Student: The target is the ancillary SecYEG translocon subunit: MPADSKNTYGAFASLELAQQFVDKNDLQNAEKQLQQGLTAASDDNLKSVINMRLARVQLQLKQPDAALKTLDAVKGEGWTAIVADLRGEILLSKGDKQGRKQHGKRREKRCLTGAQRNDAYENK

The starting binder is a nanobody: QLQLVESGGGLVQAGGSMRLSCAASGTISGDIIGWHRQAPGKQRELVAKIFGGSTSYDDSVKGRFTISRDNTKNTVYLQMNSLKVEDTAVYYCAAIPIRSPFRNYWGQGTQVTVSS

A model of the two together, with the target as the first chain:
Amino acid sequence: MPADSKNTYGAFASLELAQQFVDKNDLQNAEKQLQQGLTAASDDNLKSVINMRLARVQLQLKQPDAALKTLDAVKGEGWTAIVADLRGEILLSKGDKQGRKQHGKRREKRCLTGAQRNDAYENK
Amino acid sequence: QLQLVESGGGLVQAGGSMRLSCAASGTISGDIIGWHRQAPGKQRELVAKIFGGSTSYDDSVKGRFTISRDNTKNTVYLQMNSLKVEDTAVYYCAAIPIRSPFRNYWGQGTQVTVSS
């Protein structure tokens, strides 16, 4: 086999497996796959994608502080707006109305497997 | 649902050139787009990736392959020059959105065969 933890395709495989686990609502295994993908990724944009998806899964696991920490690892100029959106959503989930930011509640984003509210379809 | 359709594959002589296209059914300018290939009996591998203005290449194709994007056509290209027999593979286009829904999209693949 080619390189183990630095194989870029290995990170893609982890993203695929995590997606399958999310589709099954198996969030604990989705988290594990994303963490494995993070160690396999060798490029910052792939790491950022993995961290964004990991933060989403952690929020769905009701771990908003872990999600915020994971989100702090997302770097790069193209990521600023979407990080701010997800950070706001995480802060809203904590019930911290003073911590709400520009788009957390205004955009009403939903995660891949559903929203914190079950009465609406995905709204982007 | 984002759909990806590859085209441009076929038979080419070693040393020749070929251009693959990946047409998307929607906007891909905010996504990471990659070309992957899978040769018989081998694992699928990433050969080129583009995100914004940033590109990267596997060492085996660096200097010979160029990935580019036309956002007005929602299309990503892979220009393959100085082709070698070992470049023979099915080539797949993949999109990895950085926004919700967090779901990867793959094309059906296009065969590239390099004859000596």

Numbering each chain sequentially, how do they fit together?

Tutor: The structures are modeled, so every binding effect here is a prediction, not a measurement. The nanobody sits on a mostly helical surface. Its CDR3 puts I96 against target F12, L15 and V49, and I98 against target W79 and I82, while R103 and N104 meet target E16, Q19, D23 and R53. CDR1 and CDR2 lie around target N45, and framework residues help cover target F12.

Student: The first round swaps binder R99, which rests on target I82, and F102, which lies against target R53 and R56. Do R99G and F102Y leave binding unchanged?

Tutor: No, predicted binding goes up, and both carry forward. The pose shifts, with G99 only grazing target I82 and Y102 keeping both arginines. This round cannot separate their effects.

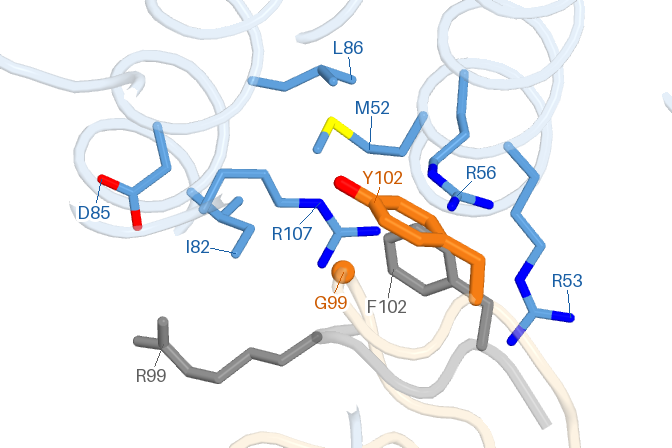
R99G and F102Y near target R53, R56 and I82, with old side chains gray, new ones orange and target residues blue. Here and below, any dashes link polar atoms that lie close in one sampled model; the discussion ignores those that don't recur across predictions.

Student: Binder T27 has no stable contact, while R103 touches target Q19 and forms a salt bridge with D23. Would skipping T27L with R103Y mean missing a better binder?

Tutor: No, predicted binding declines sharply, and no reliable pose emerges. Losing the salt bridge is a plausible cause, though T27L may contribute.

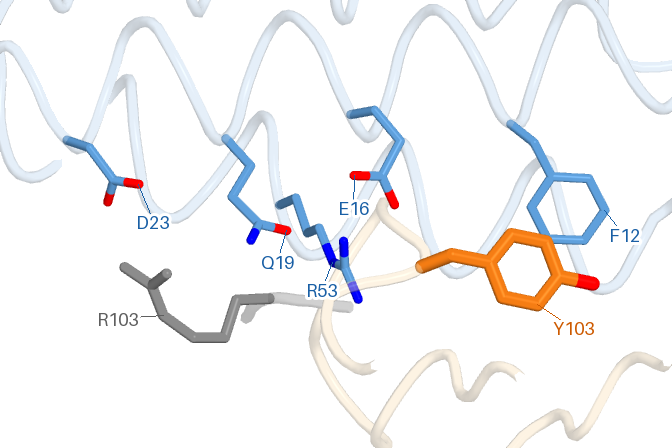
R103Y, overlaid on the earlier pose, near target Q19 and D23.

Student: Binder P97 makes a backbone hydrogen bond to target R53, and Y102 touches target R53 and R56. Do P97D and Y102F weaken binding?

Tutor: Yes, greatly, in the model. D97 keeps that bond, but F102 moves onto target V22 and V57, and binder N104 loses its bond to target E16. Either swap could be unsettling the loop.

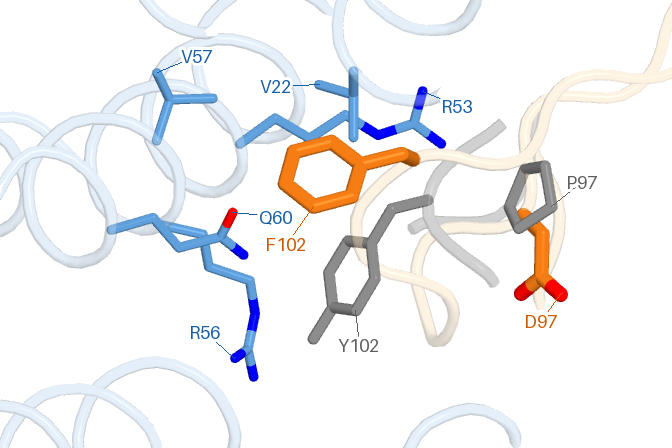
P97D and Y102F near target V22, R53 and V57, with the old binder overlaid on the new pose.

Student: Binder I98 now rests on target W79. How does I98Y affect affinity?

Tutor: Predicted affinity falls steeply. Y98 keeps that contact and bonds to the backbone of target G78, but binder P97 and L46 lose target R53 and F12, respectively. The larger ring probably displaces the binder.

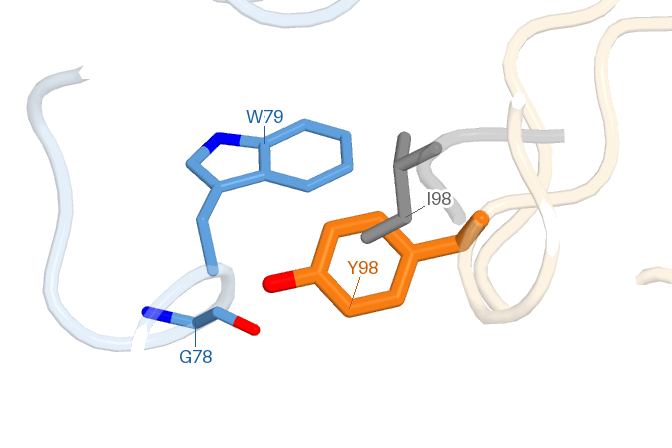
I98Y near target G78 and W79, with the old binder overlaid on the new pose.

Student: Binder G26 has no lasting contact, and G99 grazes target I82. Would one anticipate G26S with G99Y binding less well than the best design so far?

Tutor: Yes, much weaker binding is expected. S26 stays unengaged, while Y99 lies against target I82 in a shifted pose. Perhaps one of the loops needs glycine's backbone freedom.

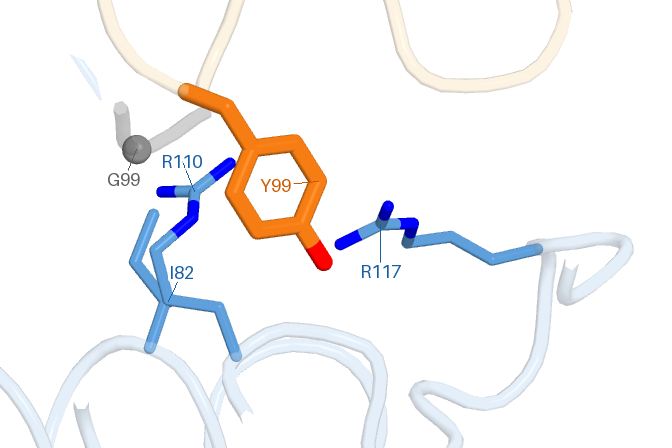
G99Y near target I82, R110 and R117.

Student: Binder Y102 lies against target R53 and R56. Should I expect Y102D to leave binding intact, or change it?

Tutor: Expect it roughly intact, so Y102 stays. D102 touches both arginines and forms a salt bridge with target R56, which may offset losing the ring.

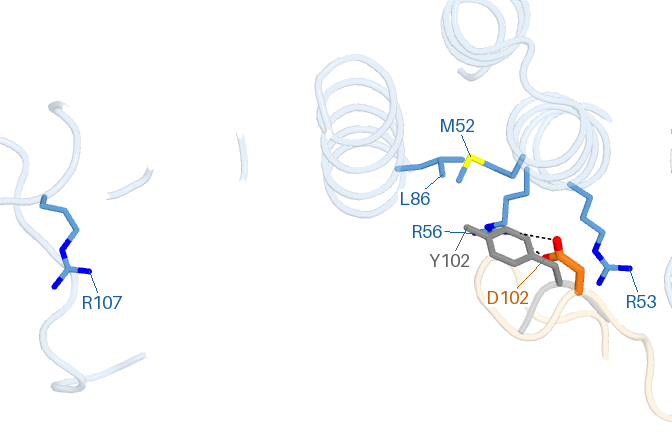
Y102D near target R53 and R56.

Student: Besides Y102 on those arginines, binder N104 hydrogen-bonds to target E16, R53 and Q19. Do Y102F and N104L leave binding unchanged?

Tutor: No, predicted binding drops a long way. F102 adds target V22 and V57. L104 keeps the backbone bond to target Q19 but loses the other two, and binder W106 loses its bond to target E16. That broken network may be partly responsible.

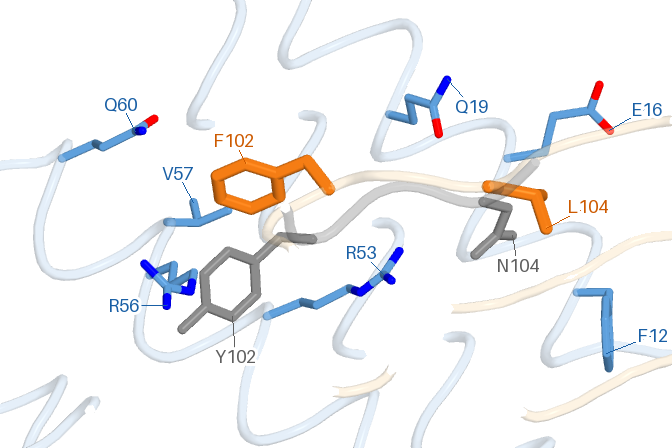
Y102F and N104L near target E16, Q19, R53 and R56.

Student: I'm tempted to skip Y102N, at that same spot on target R53 and R56. Would I miss a better binder?

Tutor: No, computed binding is far weaker, although N102 hydrogen-bonds to target R56 and the R53 backbone. The contacts don't explain this, but asparagine has neither tyrosine's ring nor aspartate's charge.

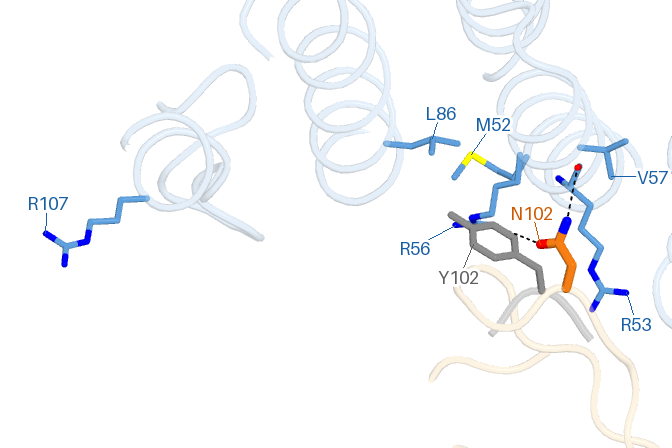
Y102N near target R53 and R56.

Student: Binder N104 bonds to target E16, Q19 and R53, while Y105 has no regular partner. Do N104R and Y105P weaken binding?

Tutor: Yes, the predicted loss is severe, with no dependable pose. Arginine may crowd the site and repel target R53, or proline may distort the backbone.

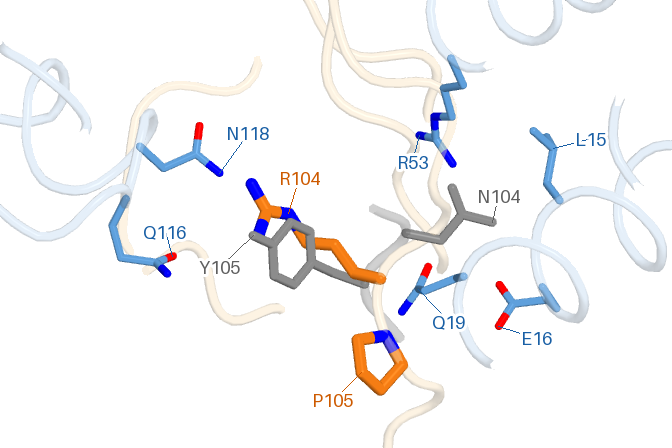
N104R and Y105P, overlaid on the earlier pose, near target E16, Q19 and R53.

Student: Evaluate Y102T with N104G, which replace the ring on target R53 and R56 and the amide linking target E16 and R53.

Tutor: Predicted affinity decreases greatly, and the binder's placement is uncertain. Both replacements may be too short to preserve those interactions.

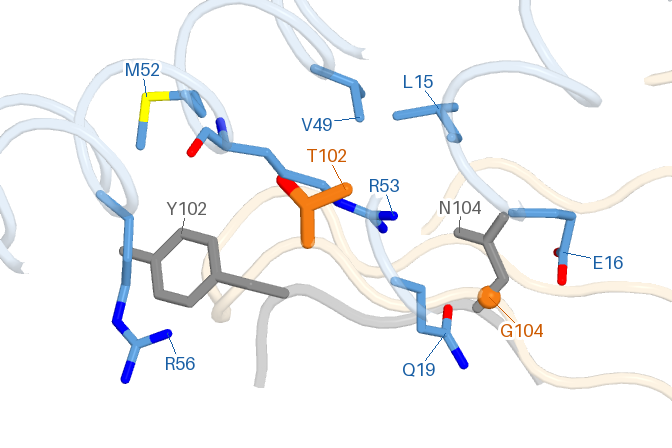
Y102T and N104G, overlaid on the earlier pose, near target E16, R53 and R56.

Student: Binder Y105 makes no consistent contact. Would one anticipate weaker binding from Y105T?

Tutor: Yes, weaker binding is expected. The pose shifts, yet T105 has no steady partner either, so contacts offer no explanation.

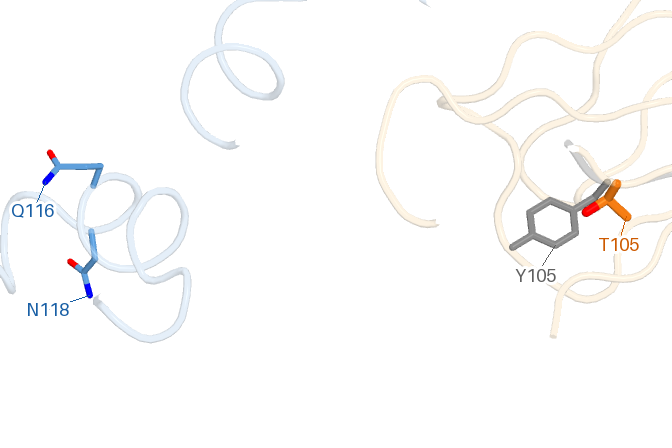
Y105T with target Q116 and N118.

Student: Binder I96 now touches target F12 and V49, while S100 is unengaged. Should I expect I96F with S100A to leave binding intact, or change it?

Tutor: Expect a change for the better, and both carry forward. F96 meets target F12 and L15, while A100 stays unengaged. Binder I98 gains target S48 and M52, though binder R44 loses target Y9. Aromatic packing may help, but neither swap is tried alone.

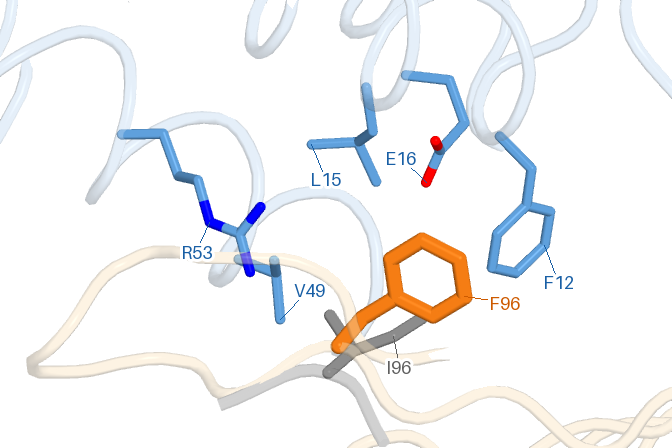
I96F near target F12, L15 and V49.

Student: Binder Y102 still touches target R53 and R56. Does Y102F alone leave binding unchanged?

Tutor: No, modeled binding goes down sharply. F102 leaves target R56 for V22 and V57, suggesting that the hydroxyl helps position the ring. This swap may also explain much of the loss in the pairs containing it.

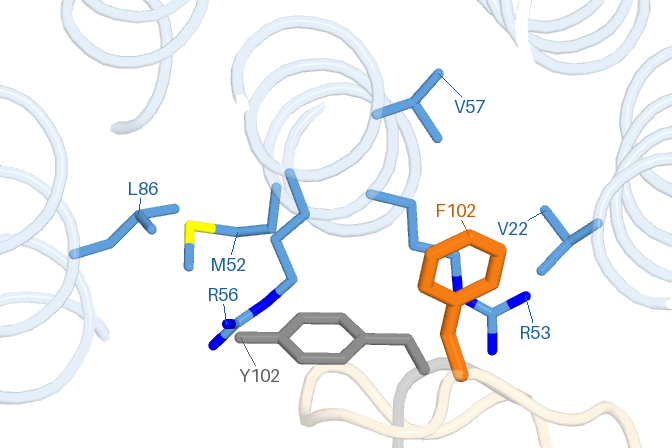
Y102F near target V22, R53, R56 and V57.

Student: Binder S29 has no stable contact, and R103 meets target Q19 and D23. Would dropping S29M with R103I mean missing an improvement?

Tutor: No, predicted binding is far poorer, with no trustworthy pose. Isoleucine cannot form the salt bridge to target D23, a likely cost, though again two swaps come together.

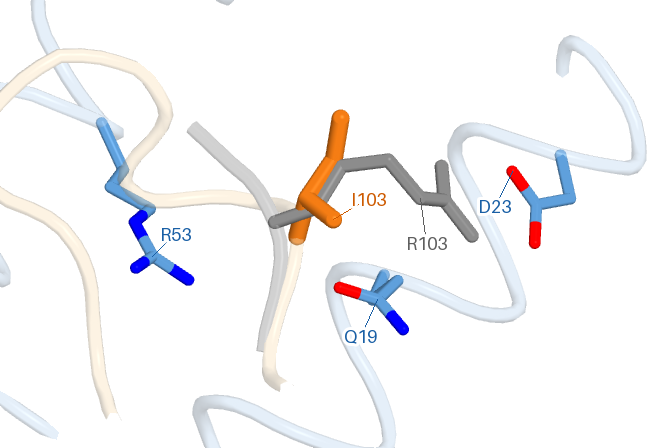
R103I, overlaid on the earlier pose, near target Q19 and D23.

Student: Binder P101 is unengaged, while N104 now bonds to target L15, E16, Q19 and R53. Do P101Y and N104L weaken binding?

Tutor: Yes, heavily, in the prediction, and no pose is convincing. Leucine lacks the amide's hydrogen bonds, and losing proline may loosen the loop.

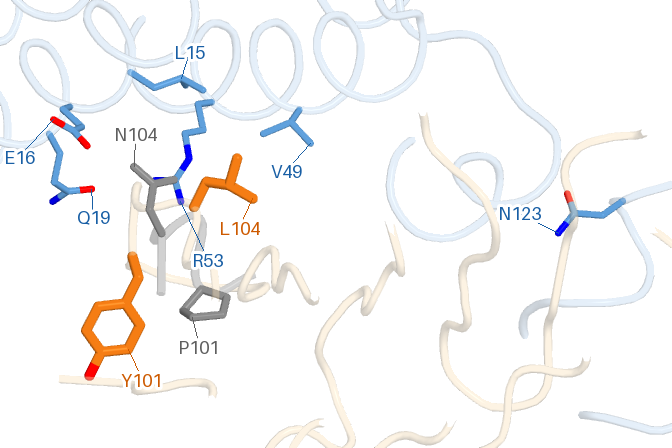
P101Y and N104L near target L15, E16, Q19 and R53.

Student: In CDR1, binder I32 lies against target N45, L46 and V49. Evaluate the effect of I32Y.

Tutor: Predicted affinity increases, making this the best design so far. Y32 keeps those neighbors, reaches target F12 and hydrogen-bonds to target D43. Binder H36 and R44 also gain target Y9. Tyrosine seems to suit this hydrophobic patch with its polar rim.

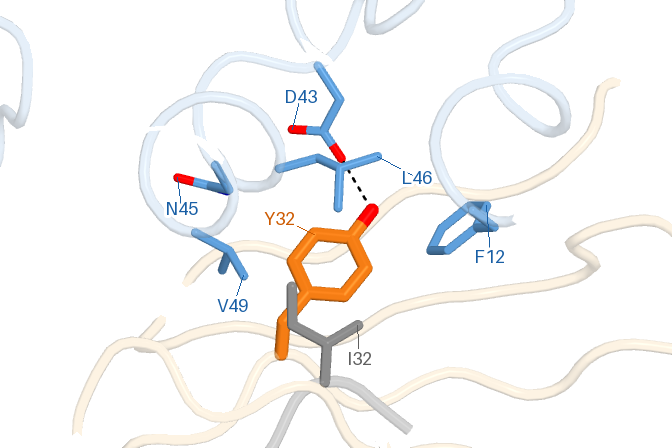
I32Y near target F12, D43, N45, L46 and V49.

Student: Binder Y32 covers that patch, and F96 touches target F12 and L15. Would one anticipate weaker binding from Y32M with F96Q?

Tutor: Yes, far weaker binding is predicted, without a reliable pose. Removing both rings from target F12 is a plausible reason.

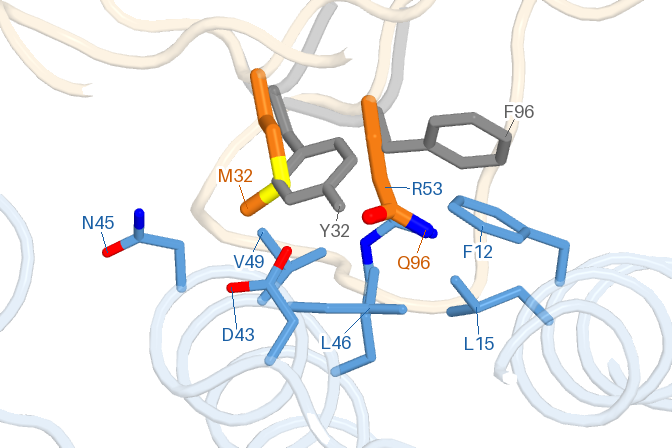
Y32M and F96Q, overlaid on the earlier pose, near target F12, L15 and D43.

Student: Which design comes out best overall?

Tutor: The one carrying I32Y, I96F, R99G, S100A and F102Y, predicted to bind far better than the start, with a confidently modeled interface: QLQLVESGGGLVQAGGSMRLSCAASGTISGDYIGWHRQAPGKQRELVAKIFGGSTSYDDSVKGRFTISRDNTKNTVYLQMNSLKVEDTAVYYCAAFPIGAPYRNYWGQGTQVTVSS

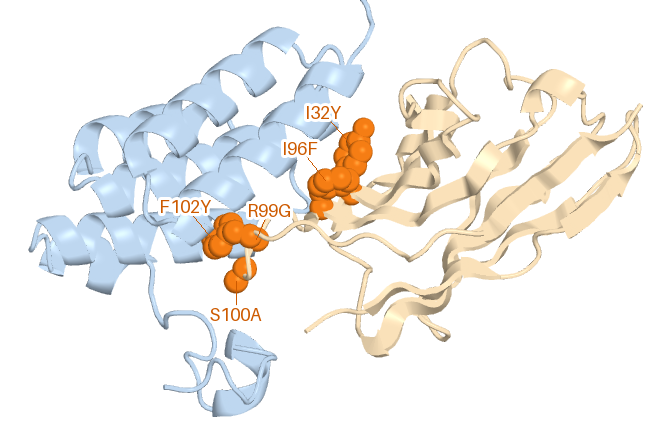
The final complex, with the target pale blue, the binder pale orange and side chains that differ from the start as orange spheres.

Student: What does this target want from a binder?

Tutor: The predictions favor aromatic rings around target F12: tyrosine at binder position 32, which also bonds to target D43, and probably phenylalanine at 96. They favor isoleucine over tyrosine at 98, beside target W79. At 102, against target R53 and R56, they favor tyrosine, with aspartate comparable in the one round that tries it.

On the evidence of paired swaps, they also favor keeping binder G99, R103 for its salt bridge to target D23, and N104 for its hydrogen bonds to target E16 and R53. They argue against phenylalanine or asparagine at 102, against stripping out those polar links, and against treating binder Y105 as expendable just because it lacks a steady contact.